Client: The target is large ribosomal subunit protein bL21 from Lactobacillus johnsonii. The site is a patch of strands and loops, rich in acidic residues and lysines, and the binder is an antibody Fv.

Target sequence: MYAVIKTGGKQYKVAKGDSVFVEKLEVKPGDEVTFDEVILVNDGKSTKIGTPVVEGAKVVAKVEKQGKEKKVVTFKYKPKKHSHTKYGHRQPYTKVTIESIEA

Starting design: VH: QVQLVQSGAEVKKPGSSVKVSCKASGYSISGSSINWVRQAPGQGLEYLGIIRPSFGDTNYNEKFKGRVTITADKSTSTAYMELSSLRSEDTAVYYCARERIVIGIIVLYLMVWGQGTMVTVSS VL: DVVMTQSPLSLPVTLGQPASISCRSSQSLVSDDGNTDLYWFQQRPGQSPRRLIYQASKRDSGVPDRFSGSGSGTDFTLKISRVEAEDVGVYYCMQDLHSPNTFGQGTKLEIK

Co-folded model of the target and the binder:
């Protein structure tokens, strides 16, 4: 079972137990949050697609931390640097763990 | 409109226990936190603790650790607060409060309070 | 525990006039992400508490815009621009950054 949520103008495919790095939210580590903008839910047999959202669907998550770094693609070779670097684009993010998908 | 309905008033003897219930009417308590706060007669508010039913975690005010137990039953949408080894200074109105944080276009912090439960501890 | 100190403790106000309540914390309430974990509650006589302000300055849903919160760090203010009869009650600040959550001692607002 998975869902696609929309937050911060971006979409994320999520399943229970996933760690997801979303656009920064005004929340604290330890908070429980509910994403109510659910675009799609797949329960393993069928897919519900929102018009624009799947009505009654929710994704519950736990806030793990706030930070300023995005995950990078693992194939990308990085030059060596020993100083505060201008490489990469630091973006504020909120790390969440998906606890449940309710549809 | 979520409503929280608490169990009725109780009169207790010192050394006994009390268990106060807090039922969310019309909605699940998943995706929310249930806070417990008390108010002794003529006094201010005092925080007891919190449960997050989806995660199952609790956090207690250290002052009450060892005497307070907060639980939740998601199937009945009911949270419970049990206070043991009661003393006369535990006489108070006990409140539950449900907070939800909803992530939509904006972040909304939503809070509702139960009506309060008077617990009187006297010999 | 973080000590929250309110002043005044008793606040008689003439209807239609402004009111201001101060709250000071013994520690900074600014979290690592820049949020300020200071809250204001109203308790009308015989009623449960009601949250008015979250994160120092943001009004809860359904709270009239005559209520405003301000401040940062350790010093905070709740203002009522024009006091109405239904504003009678006790006002509490609360911090939610440092465990355990702690309340101020309350400010009783009365009509002169």
């Amino acid at each position: 079972m998975y869902a696609v949520i929309k937050t911060g103008g971006k979409q994320y495919k999520v399943a229970k137990g996933d760690s997801v790095f979303v656009e920064k939210l005004e929340v604290k580590p330890g908070d429980e949050v509910t994403f109510d903008e659910v675009i799609l839910v797949n329960d393993g047999k069928s897919t519900k697609i929102g018009t624009p959202v799947v009505e009654g669907a929710k994704v519950v998550a736990k806030v793990e931390k706030q930070g300023k770094e995005k995950k990078v693609v693992t194939f990308k070779y990085k030059p060596k640097k020993h100083s505060h670097t201008k490489y990469g684009h630091r973006q504020p993010y909120t790390k969440v763990t998906i606890e449940s998908i309710e549809a | 409109q979520v409503q929280l309905v608490q169990s009725g008033a109780e009169v207790k003897k010192p050394g006994s226990s009390v268990k106060v219930s807090c039922k969310a009417s019309g909605y699940s308590i998943s995706g929310s936190s249930i806070n417990w706060v008390r108010q002794a007669p003529g006094q201010g508010l005092e925080y007891l603790g919190i449960i997050r039913p989806s995660f199952g975690d609790t956090n207690y005010n250290e002052k009450f650790k060892g005497r307070v137990t907060i639980t939740a039953d998601k199937s009945t949408s009911t949270a419970y607060m049990e206070l043991s080894s009661l003393r006369s200074e535990d006489t108070a109105v006990y409140y539950c409060a449900r907070e939800r944080i909803v992530i939509g276009i904006i972040v909304l912090y939503l809070m509702v309070w139960g009506q309060g439960t008077m617990v009187t501890v006297s010999s | 525990d973080v000590v929250m100190t309110q002043s005044p403790l008793s606040l008689p106000v003439t209807l239609g006039q402004p009111a201001s309540i101060s709250c000071r914390s013994s520690q900074s309430l600014v979290s690592d992400d820049g949020n300020t974990d200071l809250y204001w509650f109203q308790q009308r006589p015989g009623q449960s508490p009601r949250r008015l302000i979250y994160q120092a300055s943001k009004r809860d849903s359904g709270v009239p815009d005559r209520f405003s919160g301000s401040g940062s760090g350790t010093d905070f203010t709740l203002k009522i621009s024009r006091v109405e009869a239904e504003d009678v009650g006790v006002y509490y600040c609360m911090q939610d950054l440092h465990s355990p959550n702690t309340f101020g001692q309350g400010t009783k607002l009365e009509i002169k």

Consultant: The structures and every shift in binding come from computation, not measurement. Binder residues carry HC for heavy chain or LC for light chain; all others are the target's. Numbering is sequential along each chain.

Client: The first round makes HC R52->A and HC F55->Q in CDR-H2. What happens?

Consultant: Computed binding goes down sharply. In the parent sequence, meaning the best so far, HC R52 hydrogen-bonds to the G30 backbone and HC F55 lies against E32, K62 and E99. The variant has no reliable placement, and either loss could be responsible.

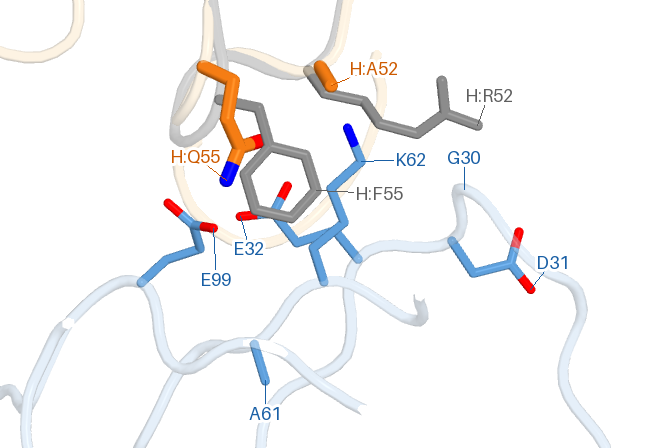
HC R52->A and HC F55->Q overlaid on the parent pose near G30, E32 and K62, with old side chains gray, new ones orange and target residues blue. These views use one predicted model apiece and draw its polar contacts as dashes; a bond that most other predictions lack is treated as absent in the text.

Client: What about HC S54->D with LC D37->Y?

Consultant: The modelled interaction is essentially unchanged, so the parent sequence stays. HC D54 replaces a hydrogen bond to E32 with contact between like charges. LC Y37 still touches K28 but cannot form the old salt bridge. These contacts don't explain the tolerance.

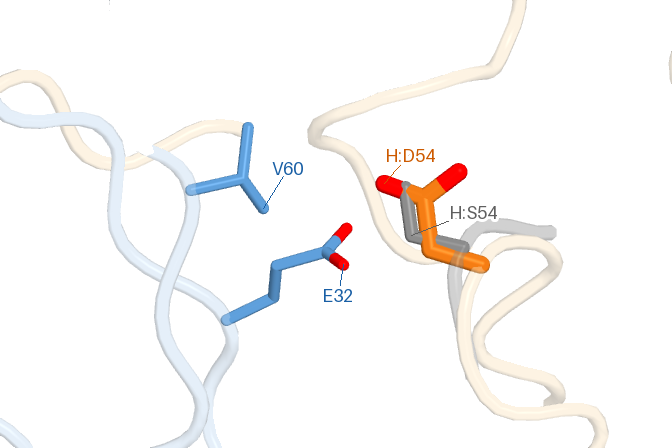
HC S54->D beside target E32 and V60.

Client: And HC F55->T with HC V107->M?

Consultant: That pair is expected to reduce affinity. HC T55 loses the ring's packing, and HC M107 in CDR-H3 loses valine's faint contact with L25, E26 and V27. The binder shifts, taking HC I103 off V33 and T34, which suggests a disturbance beyond the edited positions.

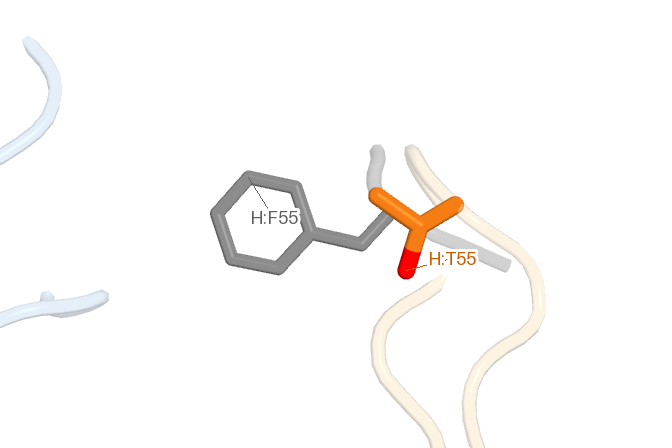
HC F55->T with the old binder overlaid on the new pose, and no target residue near enough to draw.

Client: How do HC I103->L and HC V107->Y fare?

Consultant: They are far inferior by the score. HC I103 normally nestles against L25, V33, T34 and F35 while pairing its backbone with T34 and D36. No dependable pose emerges. Altered branching may spoil that fit, or tyrosine may crowd the nearby target loop.

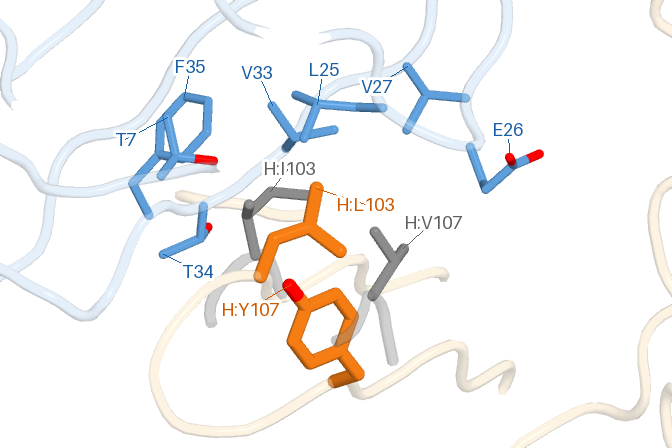
HC I103->L and HC V107->Y near target L25, E26, V33 and F35.

Client: What comes of HC G31->E with HC F55->K?

Consultant: The modelled interaction gets much weaker, and the binder's position becomes uncertain. The HC G31 backbone in CDR-H1 originally bonds to E32, which a glutamate might repel. Lysine also replaces the ring with a positive charge where K62 lies.

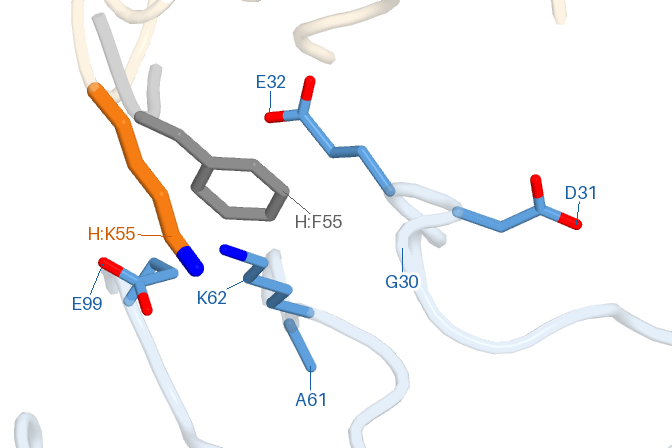
HC F55->K overlaid on the parent pose near E32, K62 and E99.

Client: And HC S32->Y with HC F55->Q?

Consultant: This is computed to be strongly unfavorable, with no trustworthy pose. HC S32 only grazes E32, so tyrosine might lack room, while glutamine probably cannot reproduce the flat packing surface of HC F55.

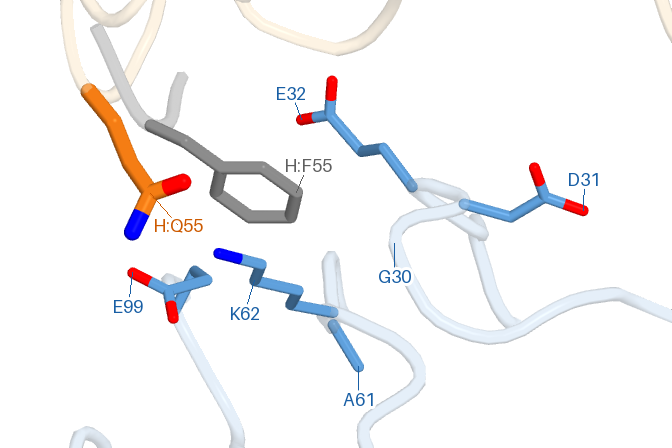
HC F55->Q superimposed on the parent pose beside E32, K62 and E99.

Client: The next round pairs HC F55->L with LC D96->T.

Consultant: Computed binding falls steeply, and the new contacts cannot be assigned. Leucine is hydrophobic but lacks the ring, and threonine removes the charge behind the CDR-L3 salt bridge to K28. This round cannot separate their effects.

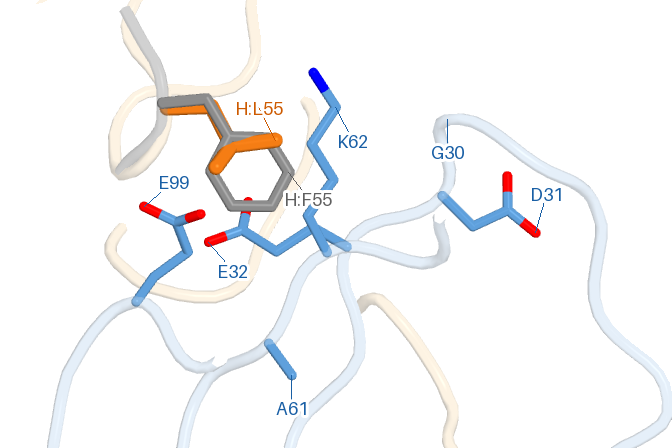
HC F55->L placed on the parent pose near E32, K62 and E99.

Client: What about HC S54->A with HC D57->S?

Consultant: Computed binding goes up greatly, and both edits enter the parent sequence. HC A54 gives up the E32 hydrogen bond and just brushes E99; HC S57 loses aspartate's salt bridge to K62. Elsewhere, HC I101 gains packing on V27 and LC Y54 bonds to the K28 backbone. Polar groups pay to shed water, so the lost bonds may have been worth less than the adjusted fit.

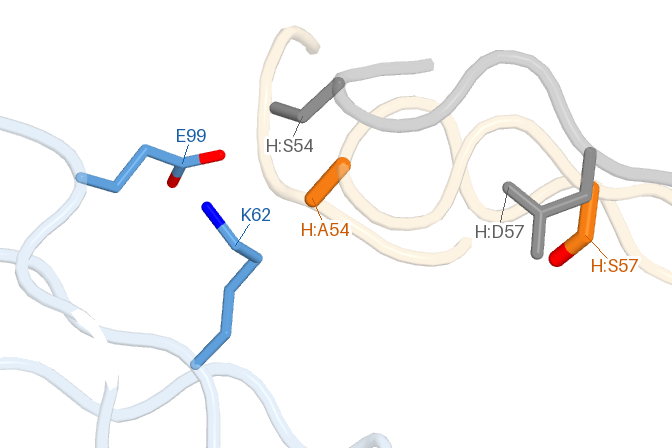
HC S54->A and HC D57->S near K62 and E99, with the old binder overlaid on the new pose.

Client: In CDR-L1, what do LC D33->F and LC N35->T do?

Consultant: They are inferior to the new parent sequence by the score. LC F33 keeps packing against P29 and Q66, and LC T35 against K28. Their predecessors' hydrogen bonds to the Q66 and V27 backbones disappear, which may explain the decline.

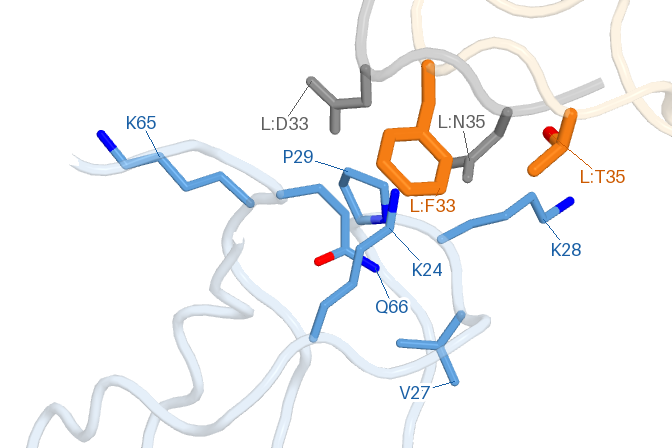
LC D33->F and LC N35->T near target V27, K28, P29 and Q66.

Client: And LC N35->T with LC D37->F?

Consultant: The modelled interaction gets stronger, so both are carried forward. LC T35 leaves V27 and K28 for E26, while LC F37 covers V27 and K28, where aspartate had been only skimming K28. A ring plausibly suits valine and lysine's hydrocarbon stem, though neither edit is tested alone. HC S30 also gains a hydrogen bond to E102.

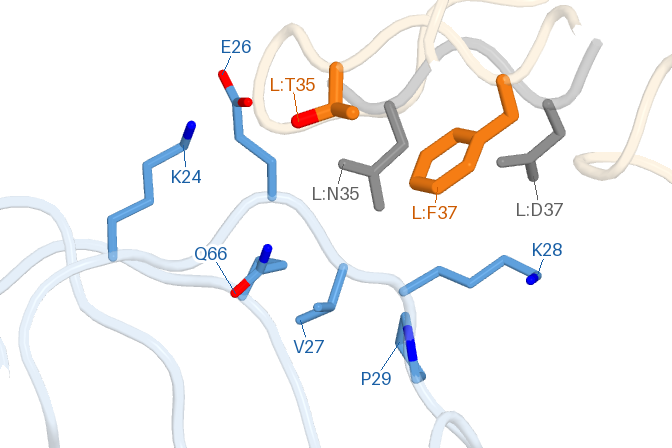
LC N35->T and LC D37->F near target E26, V27 and K28.

Client: How about HC V107->I with LC Q55->D?

Consultant: They are expected to reduce affinity substantially. HC I107 remains a marginal contact. In CDR-L2, LC Q55 bonds to the E26 backbone, whereas aspartate loses that bond and brings negative charge beside E26. Repulsion is a likely contributor.

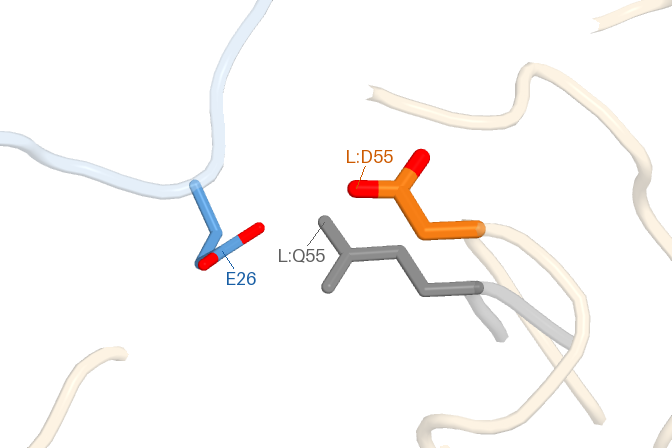
LC Q55->D beside target E26.

Client: What follows from HC R52->N and HC I105->F?

Consultant: Computed binding drops a long way, leaving no credible pose. HC R52 by now has a salt bridge to D31, which asparagine cannot form. HC I105 sits at the fringe of E37, perhaps a poor neighbor for a bulky hydrophobic ring.

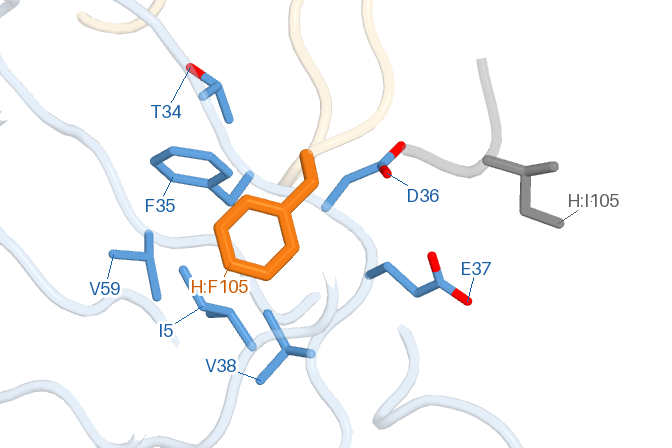
HC I105->F overlaid on the parent pose near D36, E37 and V38.

Client: And HC R52->K with HC G104->Y?

Consultant: The pair is computed to be unfavorable. HC K52 keeps the G30 bond but loses the D31 salt bridge. HC Y104 rests on D36, E37 and V53, where glycine made little contact, yet HC I103 loses its T34 packing. The added surface apparently fails to compensate.

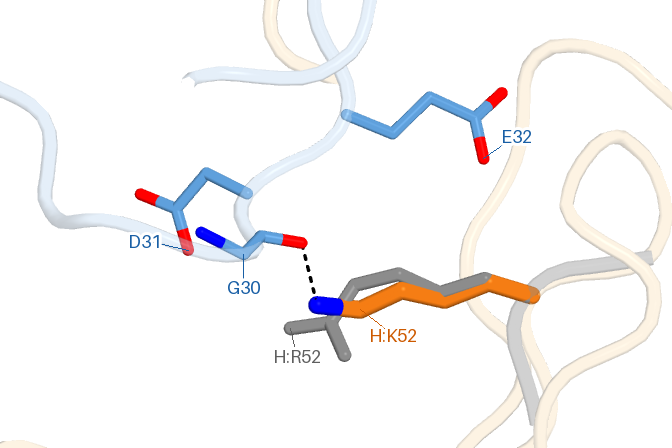
HC R52->K beside target G30, D31 and E32.

Client: The next round combines HC Y109->G and LC D33->F.

Consultant: The modelled interaction gets weaker. Glycine removes the hydrogen bond from HC Y109 to the E26 backbone. LC F33 trades a K24 salt bridge and a Q66 hydrogen bond for a backbone hydrogen bond with K24, and lies against Q66 and G67. Either edit could carry the cost.

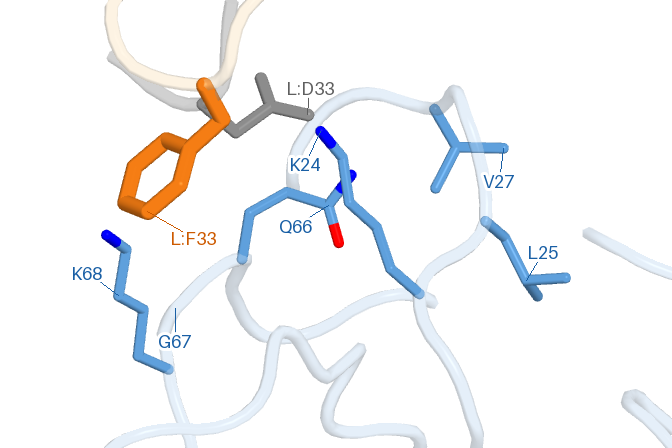
LC D33->F near target K24, Q66 and G67.

Client: What about HC I105->K with LC D33->F?

Consultant: This is expected to enhance affinity, and both edits join the parent sequence. HC K105 turns a glancing contact with E37 into a salt bridge, while LC F33 makes the same contacts as in the preceding round. That comparison suggests the partner edit decides the direction, without showing whether LC F33 itself helps.

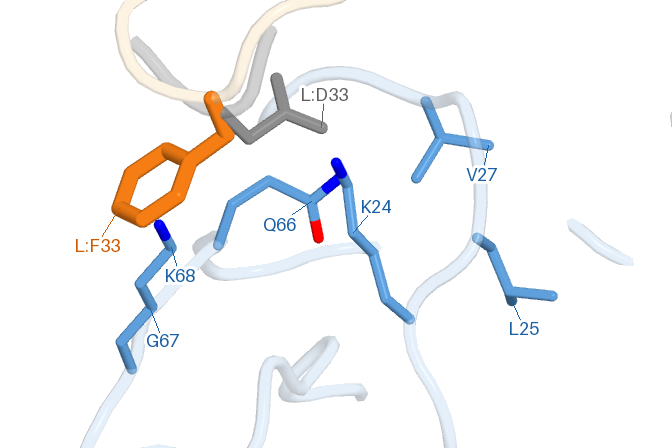
LC D33->F with target K24, Q66, G67 and K68.

Client: And HC F55->Y with LC D96->T?

Consultant: Computed binding holds about level, and neither is kept. HC Y55 preserves packing on E32, K62 and E99 and adds a bond to the G30 backbone. LC T96 swaps the K28 salt bridge for a backbone hydrogen bond. Its tolerance here points to HC F55->L as the earlier problem, although the parent sequence differs.

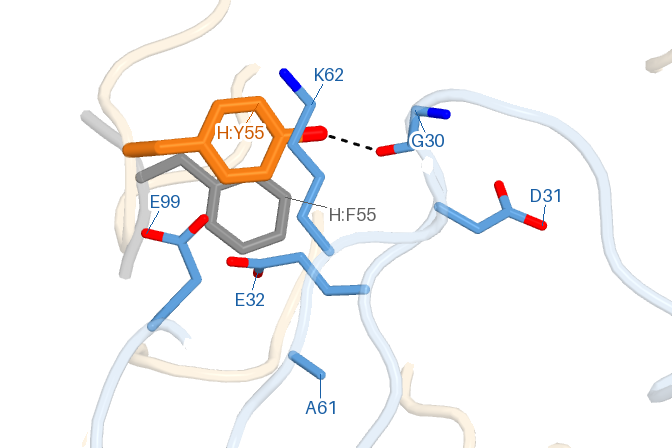
HC F55->Y among target G30, E32, K62 and E99.

Client: How do HC R52->N and HC I103->Y compare?

Consultant: They roughly tie by the score, so the parent sequence stands. HC N52 loses the bonds to G30 and D31. HC Y103 retains the backbone pairing and packing on L25, V33 and F35, adding a bond to the E26 backbone. That may offset the losses, which include the HC K105 salt bridge.

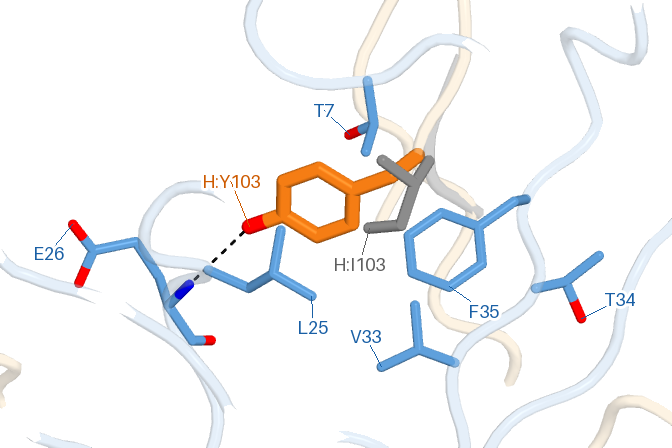
HC I103->Y near target L25, E26, V33 and F35.

Client: And HC I103->V with HC Y109->G?

Consultant: The modelled interaction gets far weaker. HC V103 keeps the backbone pairing but no longer packs against V33 or T34, and HC G109 loses the E26 bond. The HC K105 salt bridge also goes. Shrinking both side chains probably leaves the interface underfilled.

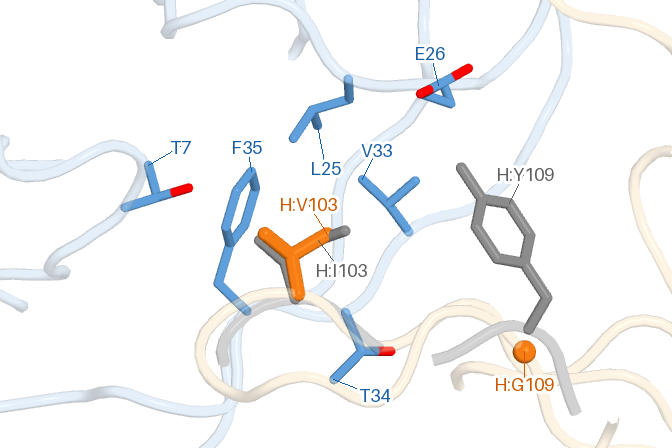
HC I103->V and HC Y109->G near target L25, E26, V33 and T34.

Client: Which design is best overall?

Consultant: The one carrying HC S54->A, HC D57->S, HC I105->K, LC D33->F, LC N35->T and LC D37->F. It is far superior to the start by the score, with a confidently predicted interface.

Its sequence: VH: QVQLVQSGAEVKKPGSSVKVSCKASGYSISGSSINWVRQAPGQGLEYLGIIRPAFGSTNYNEKFKGRVTITADKSTSTAYMELSSLRSEDTAVYYCARERIVIGKIVLYLMVWGQGTMVTVSS VL: DVVMTQSPLSLPVTLGQPASISCRSSQSLVSDFGTTFLYWFQQRPGQSPRRLIYQASKRDSGVPDRFSGSGSGTDFTLKISRVEAEDVGVYYCMQDLHSPNTFGQGTKLEIK

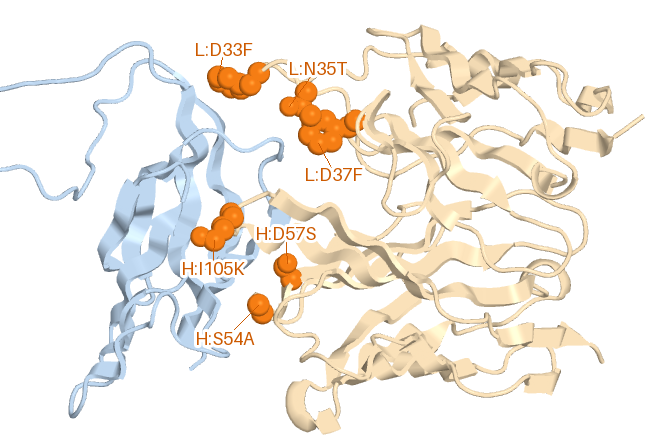
The whole final complex, with the target pale blue, the binder pale orange and side chains that differ from the start as orange spheres.

Client: So what does this target want from a binder?

Consultant: The predictions favor a CDR-H3 that pairs its backbone with T34 and D36 through HC I101 and HC I103. Isoleucine at HC 103 fills the patch around L25, V33 and F35, and tyrosine is tolerated in one pairing. They also favor phenylalanine or tyrosine at HC 55, against E32, K62 and E99.

Around that core, the preferred designs have small neutral residues at HC 54 and HC 57, lysine at HC 105 facing E37, and phenylalanine at LC 37 over V27 and K28. HC Y109 and LC Q55 hold the E26 backbone. Arginine suits HC 52 beside D31, though it is not indispensable.

The predictions argue against nonaromatic residues at HC 55, leucine or valine at HC 103, glycine at HC 109 and an acid at LC 55. Since the edits come in pairs, each preference is an inference. Overall, the modelled interface appears to depend more on close packing and backbone hydrogen bonds than on keeping every salt bridge.